# A nanobody against a Bacteroidota protein-tyrosine-phosphatase

The surface covered by this nanobody was a patch of helices, strands and loops on a protein-tyrosine-phosphatase from Bacteroidota, where hydrophobic side chains lay among charged ones. All structures and outcomes here came from computational prediction and assessment of the interface, not from measurement.

Target sequence: MKILMVCLGNICRSPLAEGIMQHLSDEQGLNWTVDSAGTGSWHVGEGPDKRSVRAARNHGIDISKQVCRQFKTKDFDRFDHIFVMDKNNLSDVLNMARDDDDAQKVKLLLGDKVVPDPYYDDNQFEPVFELIEGGCKDIIKELKNLTQPSPKERT

Starting nanobody: QVQLQESGGGLVQAGGSLRLSCAASGFLIWFFDVGWYRQAPGKEREFVAWIFNPDRTKYADSVKGRFTISRDNAKNTVYLQMNSLKPEDTAVYYCARRVNLGGLEYYYWGQGTQVTVSS

In silico complex, binder last:
């Protein structure tokens, strides 16, 4: 399973989502590949925001070696699922979709809820971590159930 | 256990409206591709509508402008609002969950609900 996490800058929210999902995959022996990207380019080549690094570290997850990159149309070919943090991210990624097959890969991490951008409020990084963790746990549960497809259930 | 339960079908006169519901259990509807298909007597099952996310939907050309798909994630339910109904809309309507695994598409089908549009 190949999963991409996307937010605006790829320094606060999507690095946490990458780290959390990769950690949960490793704990459960799933051998998934998780990556992240940003819809913007301002931070390309930078590491994650130190406040996100600290929030992840407080939960035993090291994201400090991640490198910010920009989301590219080629990412639709590389990943099975693309999860975005908010509705602006959703719109930006869908505008790059080439067809309905690309668009079907893209979903909000929290369904109809958004992960707020914590950039301007130091107190929001731990709540944001918890929101993302909850979403990742829901997704991993749904995806694990697909290991037993039922193609004979089509009458 | 994955289940899809359609409701809201019935008999309606041409020009009328119906709202179909698909209550899902055993999975989160926002995570999967969920939508509506229909099958008229003597025809193959055909695509009607689906919802990818809150801001992106797709419709068959034959229903564009008349049908609206929506979802309520808190109720784990997908809806199909059908307006300006025509006799050719008469069919069994199926809710479906679609999943792509390794390039192969897998469908979970509901039991279907009959929609009959009289002239």
């Amino acid at each position: 399973m190949k999963i991409l996490m996307v937010c605006l800058g790829n320094i606060c929210r999507s690095p946490l989502a990458e780290g959390i999902m990769q950690h949960l995959s490793d704990e459960q022996g799933l051998n998934w590949t998780v990556d992240s990207a940003g819809t913007g380019s301002w931070h390309v080549g930078e590491g994650p925001d130190k406040r996100s690094v600290r929030a992840a570290r407080n939960h035993g997850i090291d994201i400090s070696k991640q490198v910010c990159r920009q989301f590219k149309t080629k990412d639709f070919d590389r990943f099975d699922h693309i999860f975005v943090m908010d509705k602006n991210n959703l719109s930006d990624v869908l505008n790059m979709a080439r067809d309905d097959d690309d668009a079907q890969k893209v979903k909000l991490l929290l369904g109809d809820k958004v992960v707020p951008d914590p950039y301007y409020d130091d107190n929001q990084f731990e709540p944001v971590f918890e929101l993302i963790e909850g979403g990742c746990k829901d997704i991993i549960k749904e995806l694990k159930n697909l290991t037993q497809p039922s193609p004979k259930e089509r009458t | 256990q994955v289940q899809l339960q359609e409701s809201g079908g019935g008999l309606v006169q041409a020009g009328g409206s119906l709202r179909l519901s698909c209550a899902a259990s055993g999975f989160l509807i926002w995570f999967f591709d969920v939508g509506w298909y229909r099958q008229a007597p003597g025809k193959e099952r055909e695509f009607v509508a689906w919802i990818f996310n809150p801001d992106r939907t797709k419709y068959a050309d034959s229903v564009k402008g008349r049908f609206t798909i929506s979802r309520d994630n808190a109720k784990n339910t997908v809806y199909l609002q059908m307006n300006s109904l025509k006799p050719e809309d008469t069919a069994v309507y199926y809710c479906a969950r679609r999943v792509n695994l390794g390039g192969l598409e897998y469908y979970y089908w509901g039991q279907g609900t009959q929609v009959t549009v009289s002239s």

Residues were numbered sequentially along each chain, not by an antibody scheme. At the outset, the binder's CDR1 loop lay against target residues including Phe83, Ile139 and Glu142, CDR2 reached between Leu90 and Gln104, and CDR3 met Gln104, Leu146 and Pro149. Each step mutated the current lead, meaning the best design up to that point.

## 1. p.Phe32Tyr + p.Arg56Asp + p.Val99Asn

This trio, one mutation per CDR, was expected to hurt. Binder Phe32 and Val99 had rested on target Leu146, with Phe32 also touching Glu142, while binder Arg56 formed a salt bridge with target Asp100. The mutant could not be placed reliably. An aspartate facing Asp100 may have been repelled, but no mutation could be blamed individually. The starting design remained the current lead.

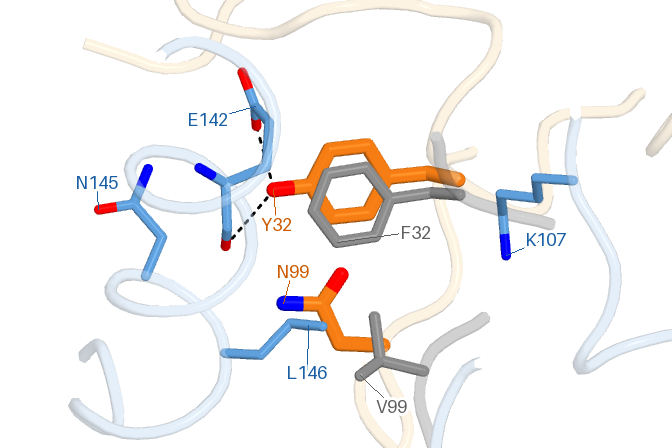
The sites of p.Phe32Tyr + p.Val99Asn, with old side chains gray, new ones orange, and target residues including Glu142 and Leu146 blue. In every panel, a dashed line is a polar contact in that particular model; the text goes by what most predictions agree on, which may be fewer bonds.

## 2. p.Tyr106Ile + p.Tyr107His

Little difference was expected from this CDR3 pair, and it was dropped. Binder Tyr106 had leaned on target Pro149, and Tyr107 had only grazed target Glu153. Neither replacement held a lasting contact, which suggested that these rings contributed little.

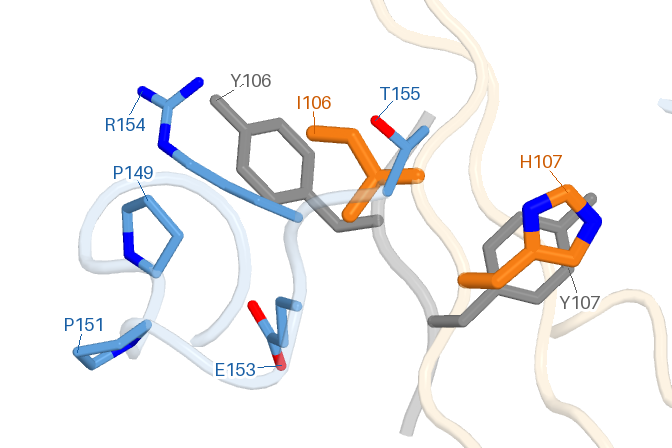
The binder's p.Tyr106Ile + p.Tyr107His, shown with target Pro149, Pro151 and Glu153.

## 3. p.Asp33Glu

Lengthening this CDR1 acid was expected neither to help nor to hurt. The salt bridge to target Lys107 gave way to a hydrogen bond with target Gln104, and binder Leu101 picked up target Pro149. It looked like an even trade, and Asp33 stayed.

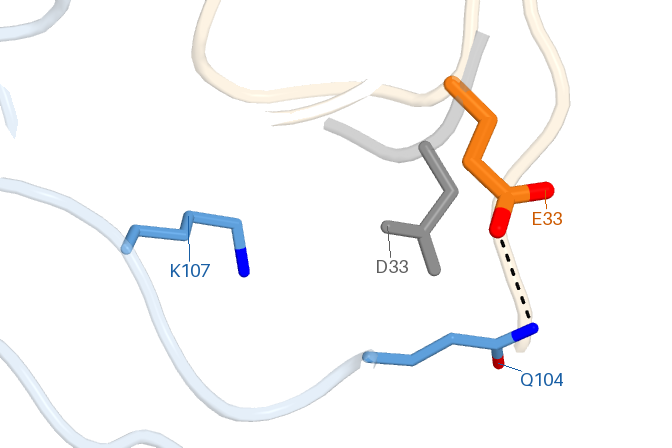
The p.Asp33Glu mutation beside target Gln104 and Lys107.

## 4. p.Phe31Met

Methionine at this CDR1 position was expected to help, and the mutant became the current lead. Met31 touched the same target residues as the ring had: Phe83, Ile139, Glu142 and Leu143. Its flexible chain may have fitted this largely hydrophobic patch more comfortably. Elsewhere, binder Asn53 gained a hydrogen bond to the backbone of target Val106.

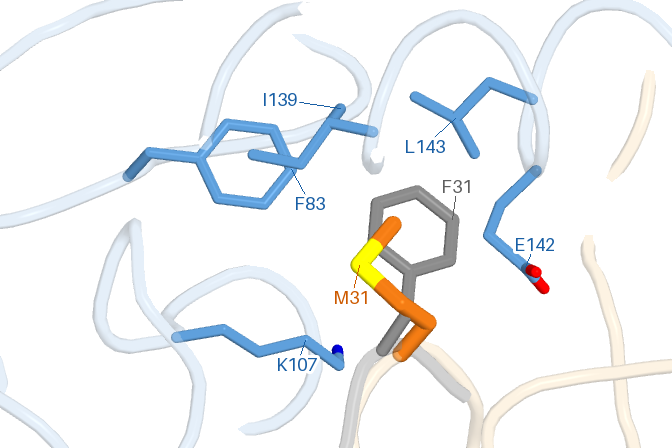
The p.Phe31Met mutation among target Phe83, Ile139, Glu142 and Leu143.

## 5. p.Asp55Leu

This CDR2 mutation was expected to help and was carried forward. Asp55 had lacked a stable partner, whereas leucine settled against Leu90 and Ser91 on a target helix. A nonpolar side chain probably covered that spot more readily than a carboxylate, which is costly to strip of water. Binder Asp33 and Phe52 also gained polar contacts with target Lys107, and Asn53 met target Leu90.

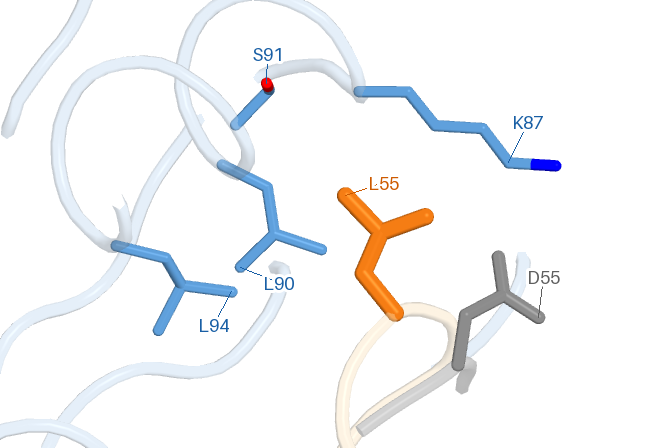
The p.Asp55Leu mutation with target Lys87, Leu90, Ser91 and Leu94.

## 6. p.Met31Phe

Restoring phenylalanine was expected to hurt, so Met31 was retained. The position kept its target neighbours, and binder Leu28 even gained target Asp138. Contacts alone did not explain the loss, but it agreed with step 4: the preference for methionine held in both backgrounds.

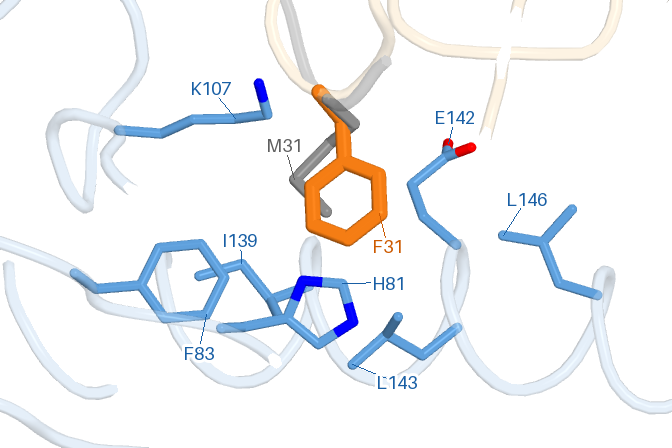
The p.Met31Phe mutation amid target Phe83, Ile139, Glu142 and Leu143.

## 7. p.Asp33Val + p.Pro54Ala

Together these were expected to help, and both entered the current lead. In CDR1, Val33 lay against target Gln104, giving up the aspartate's salt bridge to Lys107. In CDR2, Ala54 only brushed target Leu90 and Leu108, where proline had sat firmly on Leu108.

Among other gains and losses, binder Phe52 reached target Asp100, and Asn53 hydrogen-bonded to the backbone of target Ala103. Removing proline may have let the loop resettle, though neither mutation was tested alone.

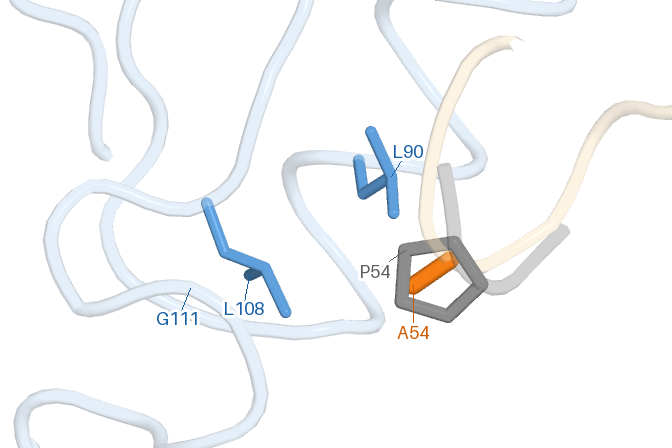
The p.Pro54Ala mutation near target Leu90, Leu108 and Gly111.

## 8. p.Met31Gly + p.Asn53Asp + p.Tyr106Ser

This combination was expected to hurt badly and was discarded. No dependable binding geometry emerged. Glycine removed the side chain lying on the target's Phe83 patch, and serine replaced the ring on target Pro149. Aspartate, unlike asparagine, had no side-chain hydrogen to donate to the target backbone at Ala103 and Val106. Any of these could have contributed, although step 2 made position 106 a less likely cause.

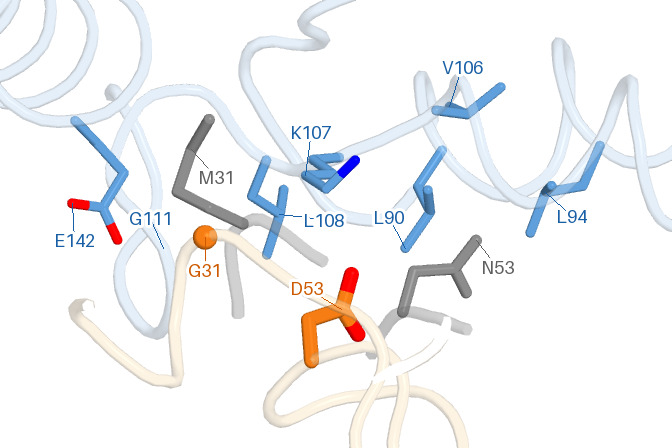
The sites of p.Met31Gly + p.Asn53Asp, with target Leu90, Val106, Lys107 and Glu142.

## 9. p.Asn53Asp + p.Arg56Phe + p.Glu105Leu

These three were expected to hurt greatly, leaving the current lead unchanged. Binder Asp53 lost the asparagine's backbone hydrogen bonds and merely skimmed target Leu90. Phe56 lay on target Leu94 and Ala103 but lacked arginine's bond to the Leu94 backbone. In CDR3, Leu105 removed a negative charge near target Asp101 without finding a partner. The lost CDR2 hydrogen bonds plausibly outweighed any electrostatic relief.

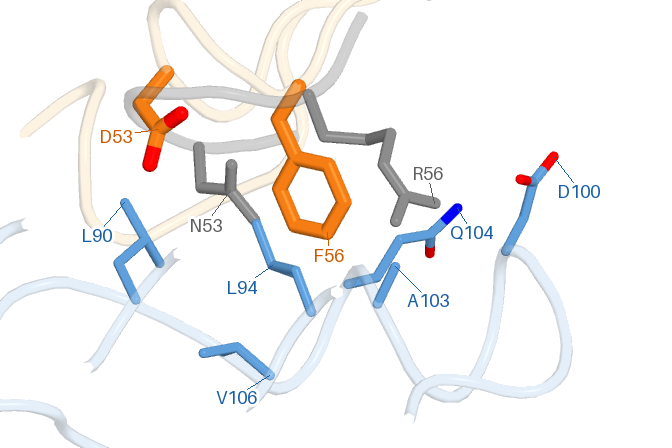
The binder's p.Asn53Asp + p.Arg56Phe, shown with target Leu90, Leu94, Ala103 and Val106.

## 10. p.Phe32Tyr + p.Val99Leu + p.Tyr106Thr

The expectation was that this set would help, and all three were kept. Binder Tyr32 preserved the contact with target Leu146 and added a hydrogen bond to Glu142, a natural partner for a hydroxyl. In CDR3, Leu99 scarcely reached Leu146, like valine before it, and Thr106 let go of target Pro149. Binder Arg98 also gained a salt bridge with target Asp101. Tyrosine's new bond was an attractive explanation, but it was not isolated, and the same mutation had belonged to the losing set in step 1.

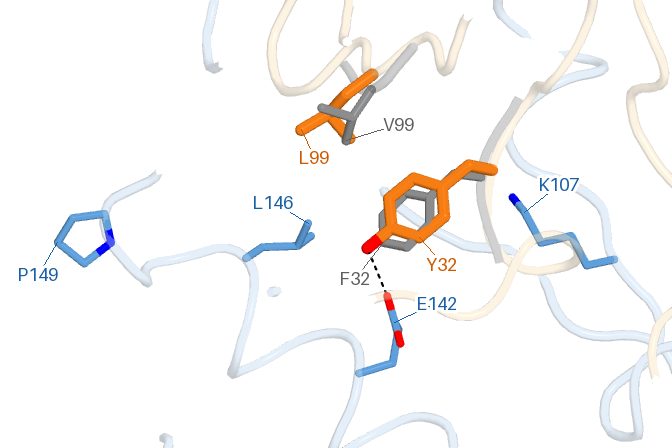
The sites of p.Phe32Tyr + p.Val99Leu, with target Glu142, Leu146 and Pro149.

## 11. p.Leu55Trp + p.Tyr107Met

This pair was expected to hurt severely and was not adopted. Binder Trp55 abandoned leucine's place on target Leu90 and Ser91 and only grazed Lys87, while binder Trp30, Val33 and Phe52 each lost some packing. Position 107 had no persistent contact before or after, so the likelier cause was an indole too bulky for the site.

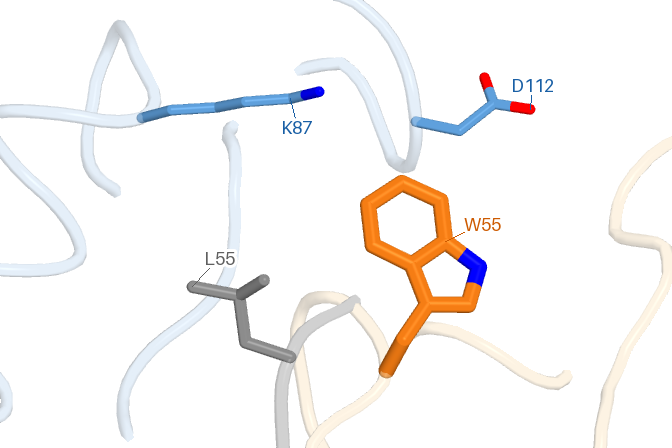
The p.Leu55Trp mutation with target Lys87 and Asp112, the old binder overlaid on the new pose.

## 12. p.Arg98Tyr

Tyrosine at this CDR3 position was expected to help, and it joined the current lead. The contacts did not explain why. Arginine's salt bridge with target Asp101 became a glancing touch, and binder Glu105 ended up near that same acid, a pairing that would ordinarily be unfavorable.

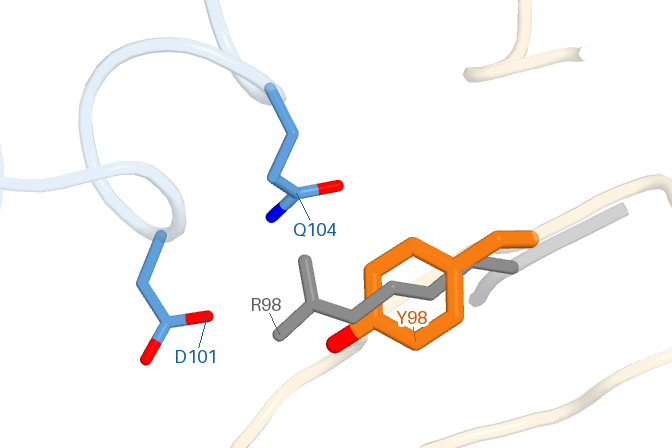
The p.Arg98Tyr mutation beside target Asp101 and Gln104.

## 13. p.Leu28Tyr + p.Phe52Lys

These mutations were expected to hurt a great deal, and neither was kept. In CDR1, Leu28 had held target Glu142 through packing and a backbone hydrogen bond. In CDR2, Phe52 had covered target Asp100, Ala103 and Gln104. Lysine may have been a poor substitute for that broad ring, but the modelled complex was too uncertain to say.

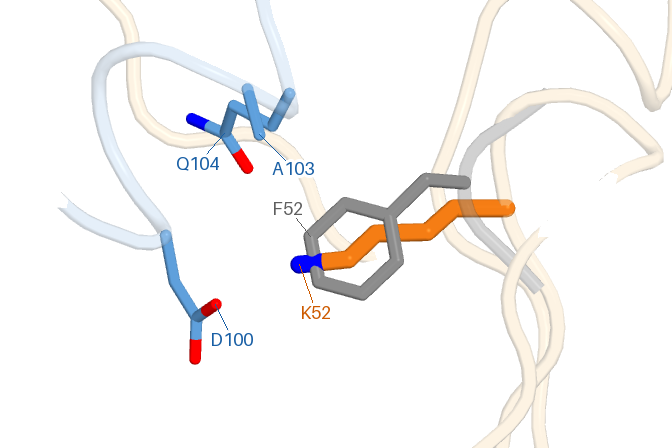
The p.Phe52Lys mutation with target Asp100, Ala103 and Gln104.

## 14. p.Met31Tyr

Tyrosine here was expected to hurt, so methionine stayed. Binder Tyr31 hydrogen-bonded to the backbone of target Leu109 but no longer reached Leu143. Binder Trp30 lost target Leu109 and Ile139, and Ala54 lost target Leu108. As with phenylalanine, a rigid ring seemed to suit this patch less well than a flexible chain.

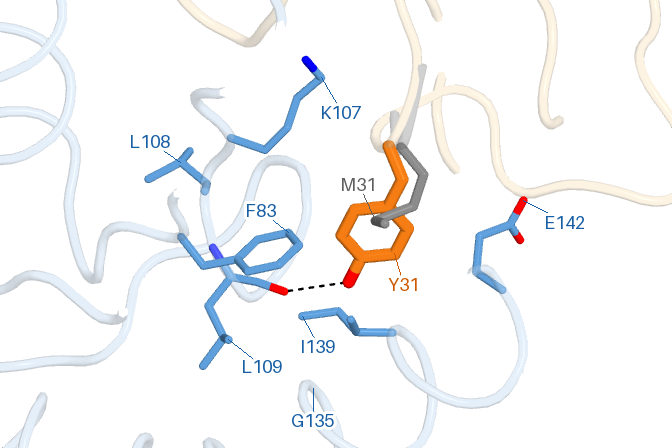
The p.Met31Tyr mutation among target Phe83, Leu109, Ile139 and Glu142.

## 15. p.Lys58His + p.Tyr98Thr + p.Gly102Ala

Combined, these were expected to hurt substantially, and the current lead stood. In CDR2, His58 offered target Asp100 only a hydrogen bond in place of lysine's packing and salt bridge. In CDR3, Thr98 and Ala102 gave up faint contacts with target Asp101 and Asp80, and binder Leu101 also left Asp80. Losing the positive charge may have mattered, though its share could not be separated.

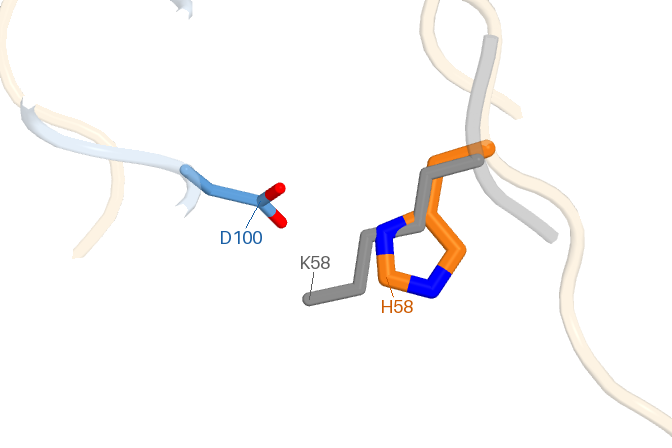
The p.Lys58His mutation facing target Asp100.

## What the predictions favored

The best design came from step 12 and was predicted to be far better than the start. It carried p.Phe31Met + p.Phe32Tyr + p.Asp33Val + p.Pro54Ala + p.Asp55Leu + p.Arg98Tyr + p.Val99Leu + p.Tyr106Thr.

Final nanobody: QVQLQESGGGLVQAGGSLRLSCAASGFLIWMYVVGWYRQAPGKEREFVAWIFNALRTKYADSVKGRFTISRDNAKNTVYLQMNSLKPEDTAVYYCARYLNLGGLETYYWGQGTQVTVSS

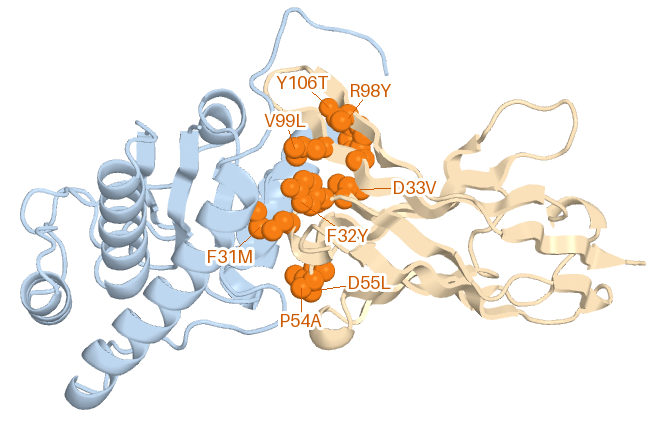
The whole final complex, with the target pale blue, the binder pale orange and side chains that differ from the start as orange spheres.

CDR1 and CDR2 carried most of the modelled interface. Single mutations favored flexible, nonpolar methionine at binder position 31, against target Phe83, Ile139 and Leu143, and leucine at 55, against target Leu90 and Ser91. They also favored tyrosine over arginine at 98, for unclear reasons.

Less directly, the predictions favored binder Tyr32 bonding to target Glu142, compact residues at 33 and 54, and an aromatic ring at 52. They also supported keeping the hydrogen-bond donors Asn53 and Arg56 against the target backbone, and Lys58 opposite target Asp100. The choices to avoid were aromatic rings at 31 and, on the evidence of combinations only, glycine at 31, lysine at 52, aspartate at 53 and tryptophan at 55.